Client: The target is an acyl-CoA-binding protein from Bacteroidota.

Target sequence: MELQELFEQAVAGTKTLTEKPDNETLLKLYSLYKQATEGDNAESGPSNPFDFVAKFKHEAWDKLKGTSREEAMEKYIALVNVLKGQ

Starting antibody Fv: VH: QVQLVQSGAEVKKPGASVKVSCKAFGYVFLFHQTHWVRQAPGQGLEWVGWISILLDLTRYAQKFQGRVTMTRDTSISTAYMELSRLRSDDTAVYYCARGNDDTKGALDSWGQGTMVTVSS VL: DIQMTQSPSSVSASVGDRVTIACQASQYVSNYLNWYQQRPGKAPQLLIYAASNLQSGVPSRFSGSGSGTDFTLTINSLQPEDFATYYCQQGYYEPWTFGGGTKLEIK

The predicted pose of the binder on its target:
């Protein structure tokens, strides 16, 4: 099964998690998804300093700068597999 | 093809509550925001609030604070808005819409709307 | 709250005309200004985001400009399908707020 197909299955699989992951893990899923689908974060960050959700999402994605799309897909798949095994 | 499909029209008496659903298709629901915007008959658009689907965190316009609750069920890609203690001036079409941080607050896909009529 | 003032509130124009709609924010909103088209009985549709970017599938006769507090939507060479109500919206500070709308009617 090709990496892209495994990645798409992992994305769909997040709908069926039996327990909700903590916010740190959810931000990691988000950041890996963005890195895998869009590459490095090119955004300068949110202008509204009180939008903590946007800030955390931006920071989580920004930390993955330099990670290839393929590596991000692999890490995403691995993280989903761990969460499903929980 | 991004699509948001809302529950059907509701007729309510003053003092009741209404819960509107919004089912998402064609995108990863978990990673986007859902906003709620209403439009009274013949009037403009009014933002009610939004929910971060990822973090299950909500922000409401001050005028709705204490009367509105926004929730979601990620297993069925569905967001909900519940408005309580309804009054006649809550009569409006209620839209759900998808938001993204990287589009400067733009609402890039909208549901078909749900008419909520509050009458005695 | 940031008040969004649109002008004119309505305009009557002919197919082929050029129309300009103004939107003014009561406070600085950077380029967090978005434009929507709403046809009668339909949901709004995103037209322009971040002041000047065309949403995918929107004809090039639509353009947006401005930053800060003063913004403009321009429609070059009006088509029959352009007769609708247009809203500006700021996404800079909560609550998100919309202009009062500009109804574009056929002459």
């Amino acid at each position: 099964m090709e990496l892209q197909e495994l990645f798409e299955q992992a994305v769909a699989g997040t709908k069926t998690l039996t327990e909700k992951p903590d916010n740190e893990t959810l931000l990691k899923l988000y950041s890996l998804y963005k890195q895998a689908t869009e590459g490095d974060n090119a955004e300068s960050g949110p202008s509204n300093p009180f939008d903590f959700v946007a800030k955390f999402k931006h920071e989580a994605w920004d930390k993955l700068k330099g990670t290839s799309r393929e590596e991000a897909m692999e890490k995403y798949i691995a993280l989903v597999n761990v969460l499903k095994g929980q | 093809q991004v699509q948001l499909v809302q529950s059907g029209a509701e007729v309510k008496k003053p003092g009741a509550s209404v819960k509107v659903s919004c089912k998402a298709f064609g995108y990863v629901f978990l990673f986007h925001q859902t906003h709620w915007v209403r439009q009274a008959p013949g009037q403009g658009l009014e933002w009610v609030g939004w929910i971060s689907i990822l973090l299950d965190l909500t922000r409401y316009a001050q005028k709705f604070q204490g009367r509105v609750t926004m929730t979601r069920d990620t297993s069925i890609s569905t967001a909900y808005m519940e408005l309580s203690r309804l009054r006649s001036d809550d009569t409006a079409v209620y839209y759900c819409a998808r938001g993204n941080d990287d589009t400067k607050g733009a609402l890039d896909s909208w549901g078909q709307g749900t008419m909520v009529t509050v009458s005695s | 709250d940031i008040q969004m003032t649109q002008s004119p509130s309505s305009v009557s124009a002919s197919v082929g005309d050029r129309v300009t709609i103004a939107c003014q924010a009561s406070q600085y909103v950077s380029n967090y200004l978005n434009w929507y088209q709403q046809r009668p009985g339909k949901a709004p549709q995103l037209l322009i985001y971040a002041a000047s970017n065309l949403q995918s599938g929107v004809p090039s006769r639509f353009s947006g400009s401005g930053s800060g507090t003063d913004f403009t939507l321009t429609i070059n060479s009006l088509q029959p399908e352009d007769f609708a109500t247009y809203y500006c919206q700021q996404g800079y500070y909560e609550p998100w707020t919309f202009g009062g709308g500009t109804k574009l009617e056929i002459k």

Consultant: All the structures and binding outcomes here come from prediction rather than measurement.

Client: With each chain numbered sequentially, the first trial is VH F31M/D101Q. How does it fare?

Consultant: Predicted affinity decreases. In the starting design, VH Phe31 in CDR-H1 rests against target Leu29, Tyr30, Tyr33 and Tyr76, while VH Asp101 in CDR-H3 forms a salt bridge with target Lys57. The variant cannot be placed reliably on the target. Losing either the ring or the charge could be responsible.

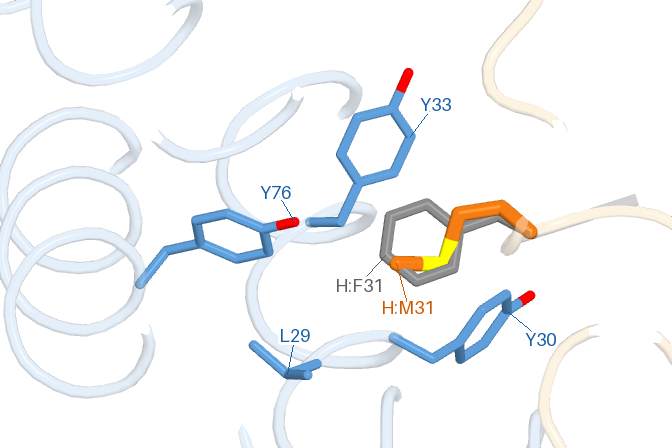
VH F31M is shown with the old side chain in gray, the new one in orange, and target Leu29, Tyr30, Tyr33 and Tyr76 in blue. Only one of the repeated predictions is pictured each time, with dashes for its possible hydrogen bonds; the text goes by what most predictions agree on, which may be fewer bonds.

Client: What about VH L55S, in CDR-H2?

Consultant: It comes out behind in the prediction. VH Leu55 lies against target Asn23 and Val53, and a small, polar serine probably cannot cover that surface, though there is no dependable model of its contacts. The start remains the working design.

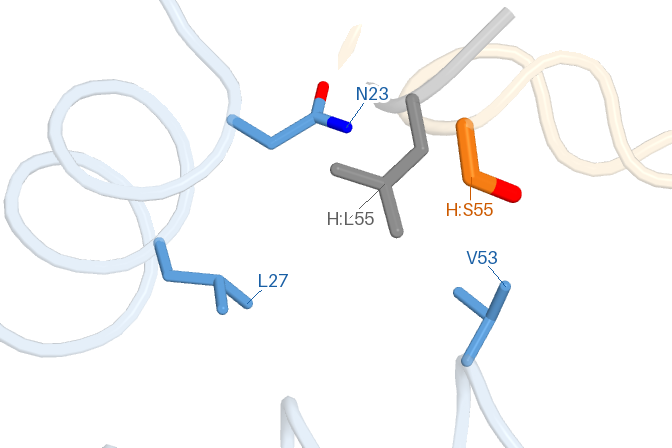
VH L55S is shown with target Asn23, Leu27 and Val53.

Client: And VH F31Y?

Consultant: Predicted affinity increases greatly. Tyrosine keeps the ring's contacts with target Leu29, Tyr30, Tyr33 and Tyr76 and adds a hydrogen bond to Tyr76. Its hydroxyl likely explains the gain, supplying a polar link without sacrificing aromatic packing. Elsewhere, VH Leu55 picks up target Leu26, VH Leu54 loses target Lys57, and VH Arg72 is no longer near the like charge of target Lys20. This becomes the working design.

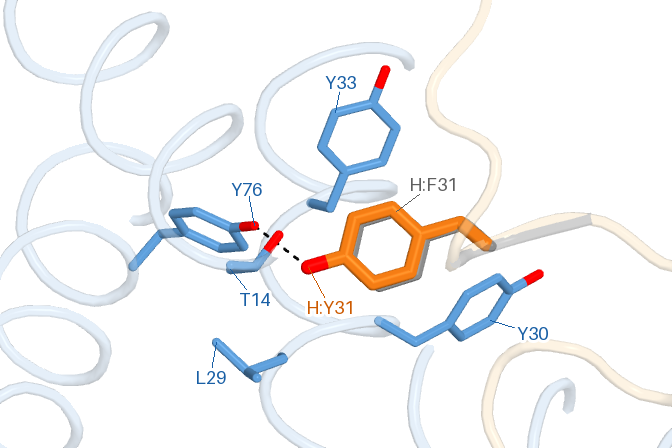
VH F31Y appears among target Leu29, Tyr30, Tyr33 and Tyr76.

Client: What happens with VH L30H/VL Y32T?

Consultant: The modelled interaction gets much weaker. VH residue 30 only grazes target Thr14, as either leucine or histidine. VL Tyr32 in CDR-L1 hydrogen-bonds to the backbone of target Ser47, which the shorter threonine hardly reaches. The antibody also shifts, and VH Tyr31 loses its packing against target Tyr76. The VL mutation looks the likelier cause, but neither is tested alone.

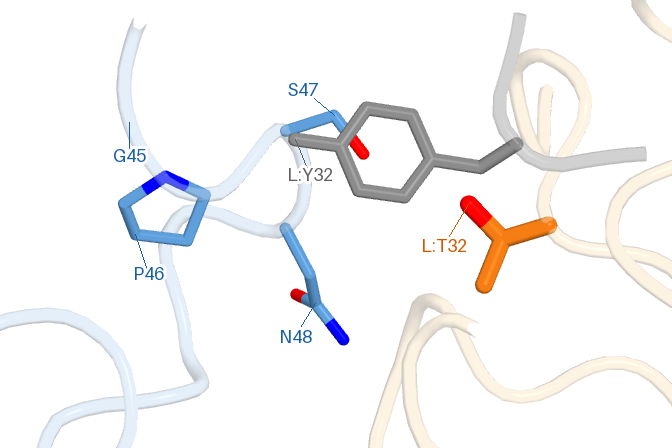
VL Y32T is drawn beside target Gly45, Pro46, Ser47 and Asn48.

Client: How does VH L54V compare?

Consultant: It is a far poorer predicted binder. VH Leu54 in CDR-H2 nestles against target Leu26 and Tyr30. Valine is also hydrophobic, but it is shorter and branches nearer the backbone, so it may not reach them. That is an inference, since the variant has no trustworthy placement.

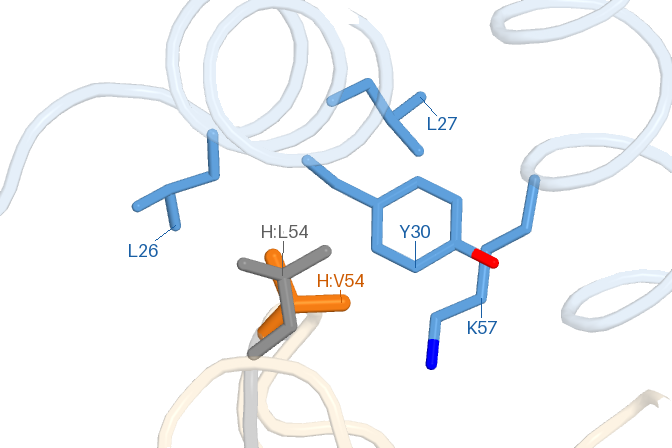
VH L54V is shown with target Leu26, Leu27, Tyr30 and Lys57.

Client: What does VH Y31W/L55F do?

Consultant: Predicted affinity decreases sharply. VH Tyr31 has its aromatic contacts and its hydrogen bond to target Tyr76, and VH Leu55 meets target Asn23, Leu26 and Val53. Both replacements are bulkier, and tryptophan lacks the hydroxyl. Crowding is plausible at either site, but the prediction yields no convincing complex to inspect.

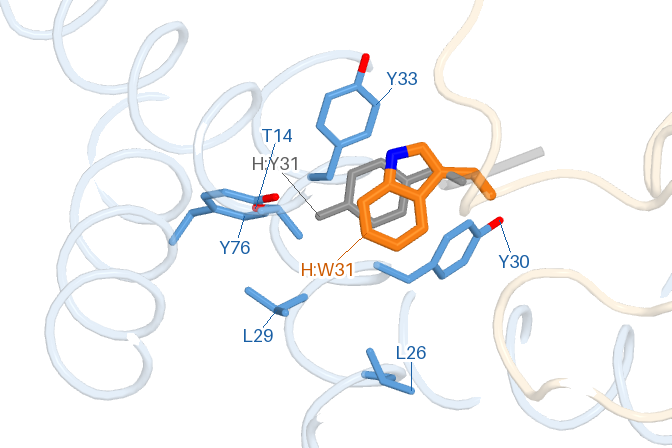
VH Y31W appears with target Leu26, Leu29, Tyr30, Tyr33 and Tyr76.

Client: How does VH L54I/VL Y32F turn out?

Consultant: It is far inferior by the score. At VH position 54, isoleucine still touches target Leu26 and Tyr30. At VL position 32, phenylalanine has no hydroxyl, so the hydrogen bond to the backbone of target Ser47 gives way to packing against Ser47 and Asn48. VH Arg72 moves back near target Lys20, while VH Asp101 and VL Gly91 gain backbone hydrogen bonds to target Ser47 and Asn48, respectively. These mixed changes do not readily explain so large a drop.

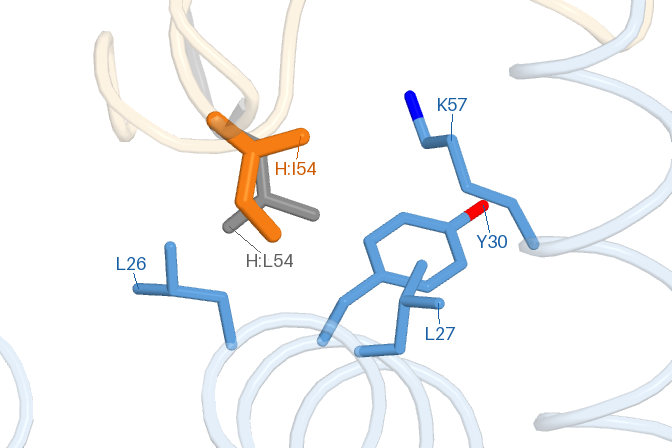
VH L54I is drawn with target Leu26, Leu27, Tyr30 and Lys57.

Client: And VH L55N/VL Y93S?

Consultant: That pair comes out far behind in the prediction. Asparagine puts a polar amide where VH Leu55 touches the hydrophobic target residues Leu26 and Val53. Serine removes the CDR-L3 ring that VL Tyr93 lays against target Phe50. Both probably give up nonpolar contact, although the variant's binding geometry is uncertain and their effects cannot be separated.

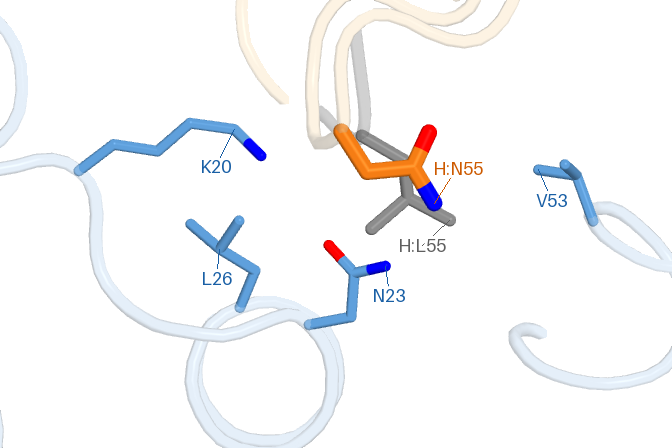
VH L55N is overlaid on the earlier design's pose, with target Lys20, Asn23, Leu26 and Val53.

Client: VH D102R reverses a charge in CDR-H3. What is the result?

Consultant: The modelled interaction gets stronger. VH Asp102 forms a salt bridge with target Lys34, but it also sits near two acidic target residues, Glu38 and Glu43. Arginine pairs with Glu38 and rests against target Trp61, at the price of lying near the positive Lys34. On balance, this patch of mixed charge seems to suit a long, basic side chain.

Elsewhere, VH Thr74 and Ser75 gain hydrogen bonds to the backbone of target Lys15, and VL Tyr32 loses its bond to target Ser47. VH D102R joins VH F31Y in the working design.

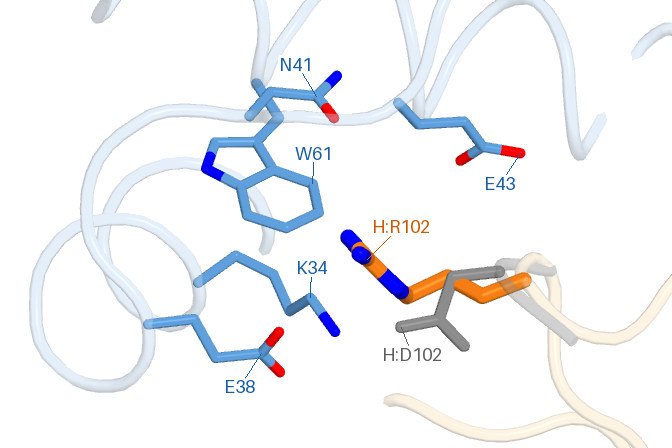
VH D102R is shown among target Lys34, Glu38, Glu43 and Trp61.

Client: What about its neighbor, with VH D101E?

Consultant: Predicted affinity decreases. Both acids form the salt bridge with target Lys57, but aspartate also lies against that lysine, whereas glutamate leans on target Ala54. Since the charge is unchanged, the extra methylene may simply make for a less comfortable fit.

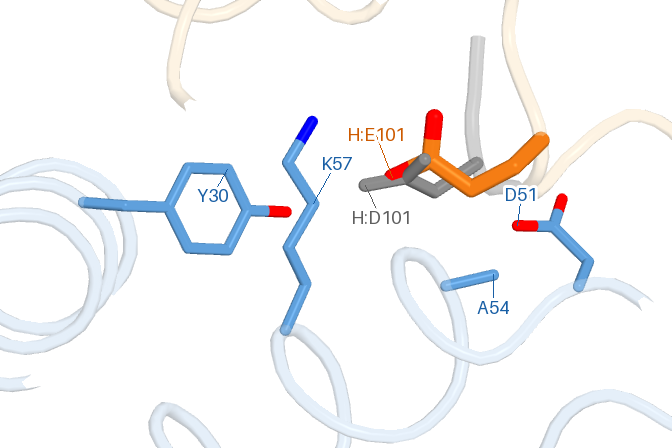
VH D101E appears with target Tyr30, Asp51, Ala54 and Lys57.

Client: How does VH D56S fare?

Consultant: It is a poorer predicted binder. This CDR-H2 position only brushes target Lys20 with either side chain, so the visible changes lie elsewhere. VH Leu55 loses a backbone hydrogen bond to Lys20, VH Thr74 and Ser75 lose theirs to target Lys15, and VH Arg72 again comes close to Lys20. VL Tyr32 regains its hold on target Ser47, apparently without compensating. The aspartate may help indirectly, by offsetting the positive charges nearby.

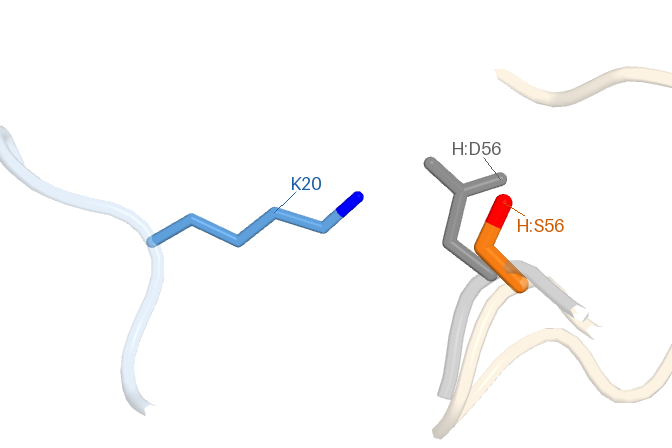
VH D56S is drawn beside target Lys20.

Client: What comes of VH S52A/L54R?

Consultant: The modelled interaction gets much weaker. In the working design, VH Ser52 makes only glancing contact with target Val53, while VH Leu54 sits against target Leu26 and Tyr30. Arginine would bring a charge onto that largely nonpolar surface, not far from target Lys57. That makes it the more suspect mutation, but there is no reliable complex to check, and the alanine could contribute.

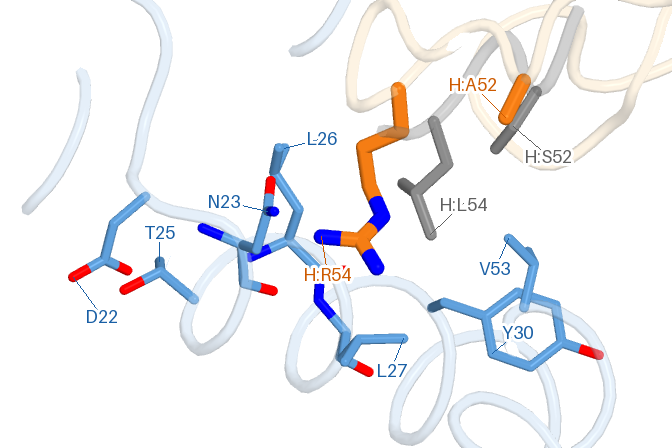
VH S52A/L54R is superimposed on the earlier design's pose, with target Asn23, Leu26, Leu27, Tyr30 and Val53.

Client: And VL E94P, in CDR-L3?

Consultant: It comes out ahead in the prediction. VL Glu94 has no consistent contact with the target, and proline merely skims target Phe50, so direct contacts explain little. Proline restricts the backbone and might steady the loop that carries VL Tyr92 and Tyr93. Removing a charge near a hydrophobic ring might also help. The working design takes on this mutation.

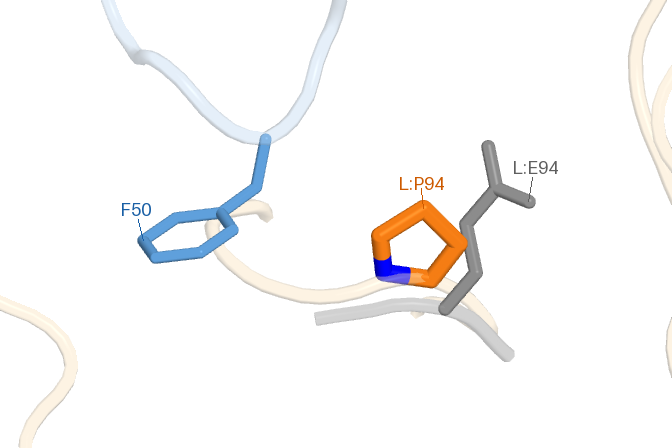
VL E94P is shown next to target Phe50.

Client: Where does VH R102M/VL Y32S stand?

Consultant: It is far inferior by the score. Methionine lies against target Glu43 and Trp61 but cannot replace the salt bridge from VH Arg102 to target Glu38. VL Tyr32 now rests on target Asn48 and hydrogen-bonds to its backbone, whereas serine makes no lasting contact. VH Leu54 gains target Leu27 and Lys57, and VH Arg72 approaches target Lys20. The lost salt bridge and the lost ring are both plausible causes.

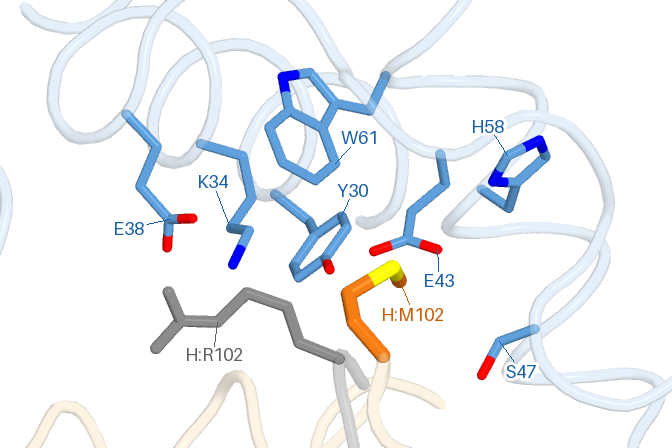
VH R102M appears with target Lys34, Glu38, Glu43 and Trp61.

Client: What does VH Q33D/VL G91N do?

Consultant: Predicted affinity increases. VH Gln33 in CDR-H1 lightly touches target Asp51 and Val53. Aspartate instead just reaches target Lys57, where its opposite charge could help, though no salt bridge appears. In CDR-L3, VL Gly91 scarcely meets target Asn48, while asparagine makes a backbone hydrogen bond to it. VH Leu54 also takes over the packing against Lys57 from VH Asp101. Either mutation could account for the gain, and both enter the working design.

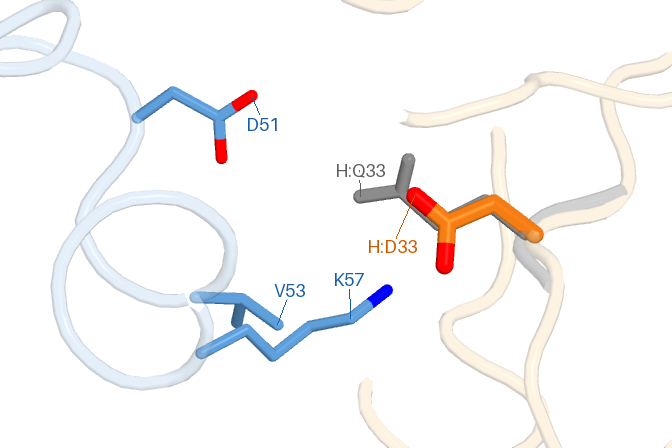
VH Q33D is drawn with target Asp51, Val53 and Lys57.

Client: How does VH L54I do on its own?

Consultant: It is a poorer predicted binder. Isoleucine keeps target Leu26 and Tyr30 but loses leucine's contact with target Lys57. VH Arg72 again nears target Lys20, and VL Tyr92 adds a contact with target Pro49. Leucine and isoleucine are the same size, so shape is the likely issue. Like valine, isoleucine branches next to the backbone, which seems to suit this site less well.

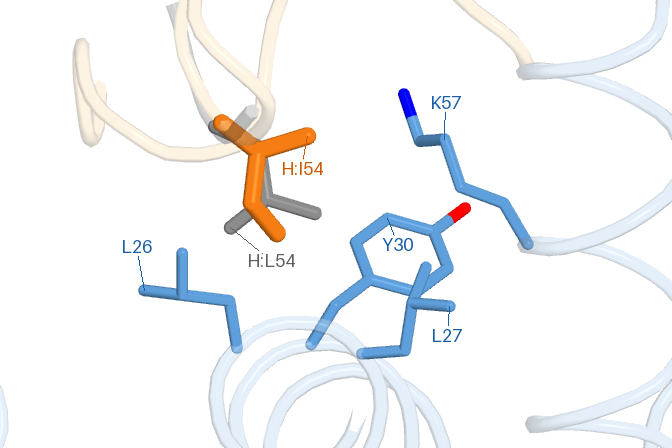
VH L54I is shown among target Leu26, Leu27, Tyr30 and Lys57.

Client: And VL Y32W?

Consultant: Predicted affinity is essentially unchanged. Tryptophan gives up tyrosine's hydrogen bond to the backbone of target Asn48 but spreads across both Ser47 and Asn48, and VL Tyr92 picks up target Pro49. Broader packing may make up for the missing bond, which suggests the hydroxyl is not essential here. The working design keeps tyrosine.

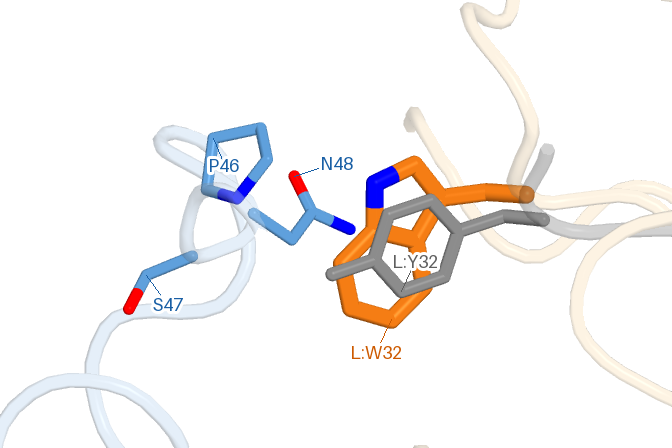
VL Y32W appears beside target Pro46, Ser47 and Asn48.

Client: Which design is best overall?

Consultant: The one carrying VH F31Y/Q33D/D102R and VL G91N/E94P. It is a far better predicted binder than the start, and its interface is modelled with confidence.

Final design: VH: QVQLVQSGAEVKKPGASVKVSCKAFGYVFLYHDTHWVRQAPGQGLEWVGWISILLDLTRYAQKFQGRVTMTRDTSISTAYMELSRLRSDDTAVYYCARGNDRTKGALDSWGQGTMVTVSS VL: DIQMTQSPSSVSASVGDRVTIACQASQYVSNYLNWYQQRPGKAPQLLIYAASNLQSGVPSRFSGSGSGTDFTLTINSLQPEDFATYYCQQNYYPPWTFGGGTKLEIK

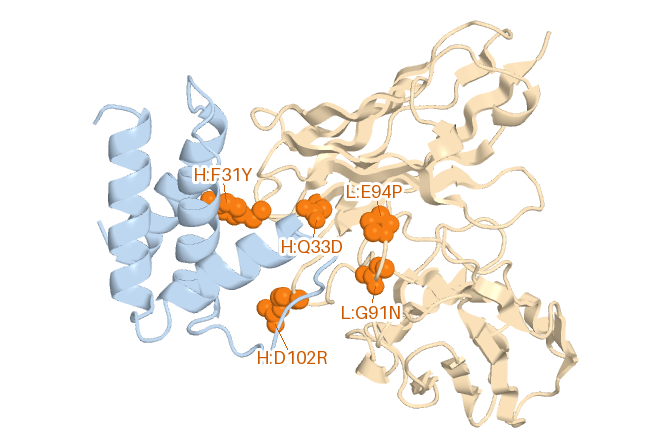
The whole final complex is shown with the target in pale blue, the binder in pale orange, and the side chains that differ from the start as orange spheres.

Client: So what does this target want from a binder?

Consultant: On the target's helices, the predictions favor closely fitted aromatic and aliphatic side chains. Tyrosine is preferred at VH position 31, where it lies among target Leu29, Tyr30, Tyr33 and Tyr76 and hydrogen-bonds to Tyr76. Leucines at VH positions 54 and 55 cover the surface around target Leu26. VH Val28 adds contact with target Val11 and Tyr33, and VH Trp50 with target Val53, though no trial varies either.

In CDR-H3, they favor matched charges: a short acid at VH position 101 for target Lys57, and arginine at VH position 102 for target Glu38. VH Asp56 also scores better than serine despite its slight contact.

Along the target loop from Ser47 to Phe50, they favor a large aromatic at VL position 32, either tyrosine or tryptophan, with VL Tyr92 and Tyr93 against target Phe50 and a proline following them. VL Asn91 and VH Asp33 are supported only as a pair.

The predictions disfavor valine or isoleucine at VH position 54, serine at VH position 55, and the longer acid at VH position 101. Less certainly, because the evidence comes from paired mutations, they also argue against methionine or tryptophan at VH position 31, arginine at VH position 54, asparagine or phenylalanine at VH position 55, and small polar residues in place of VL Tyr32 or Tyr93.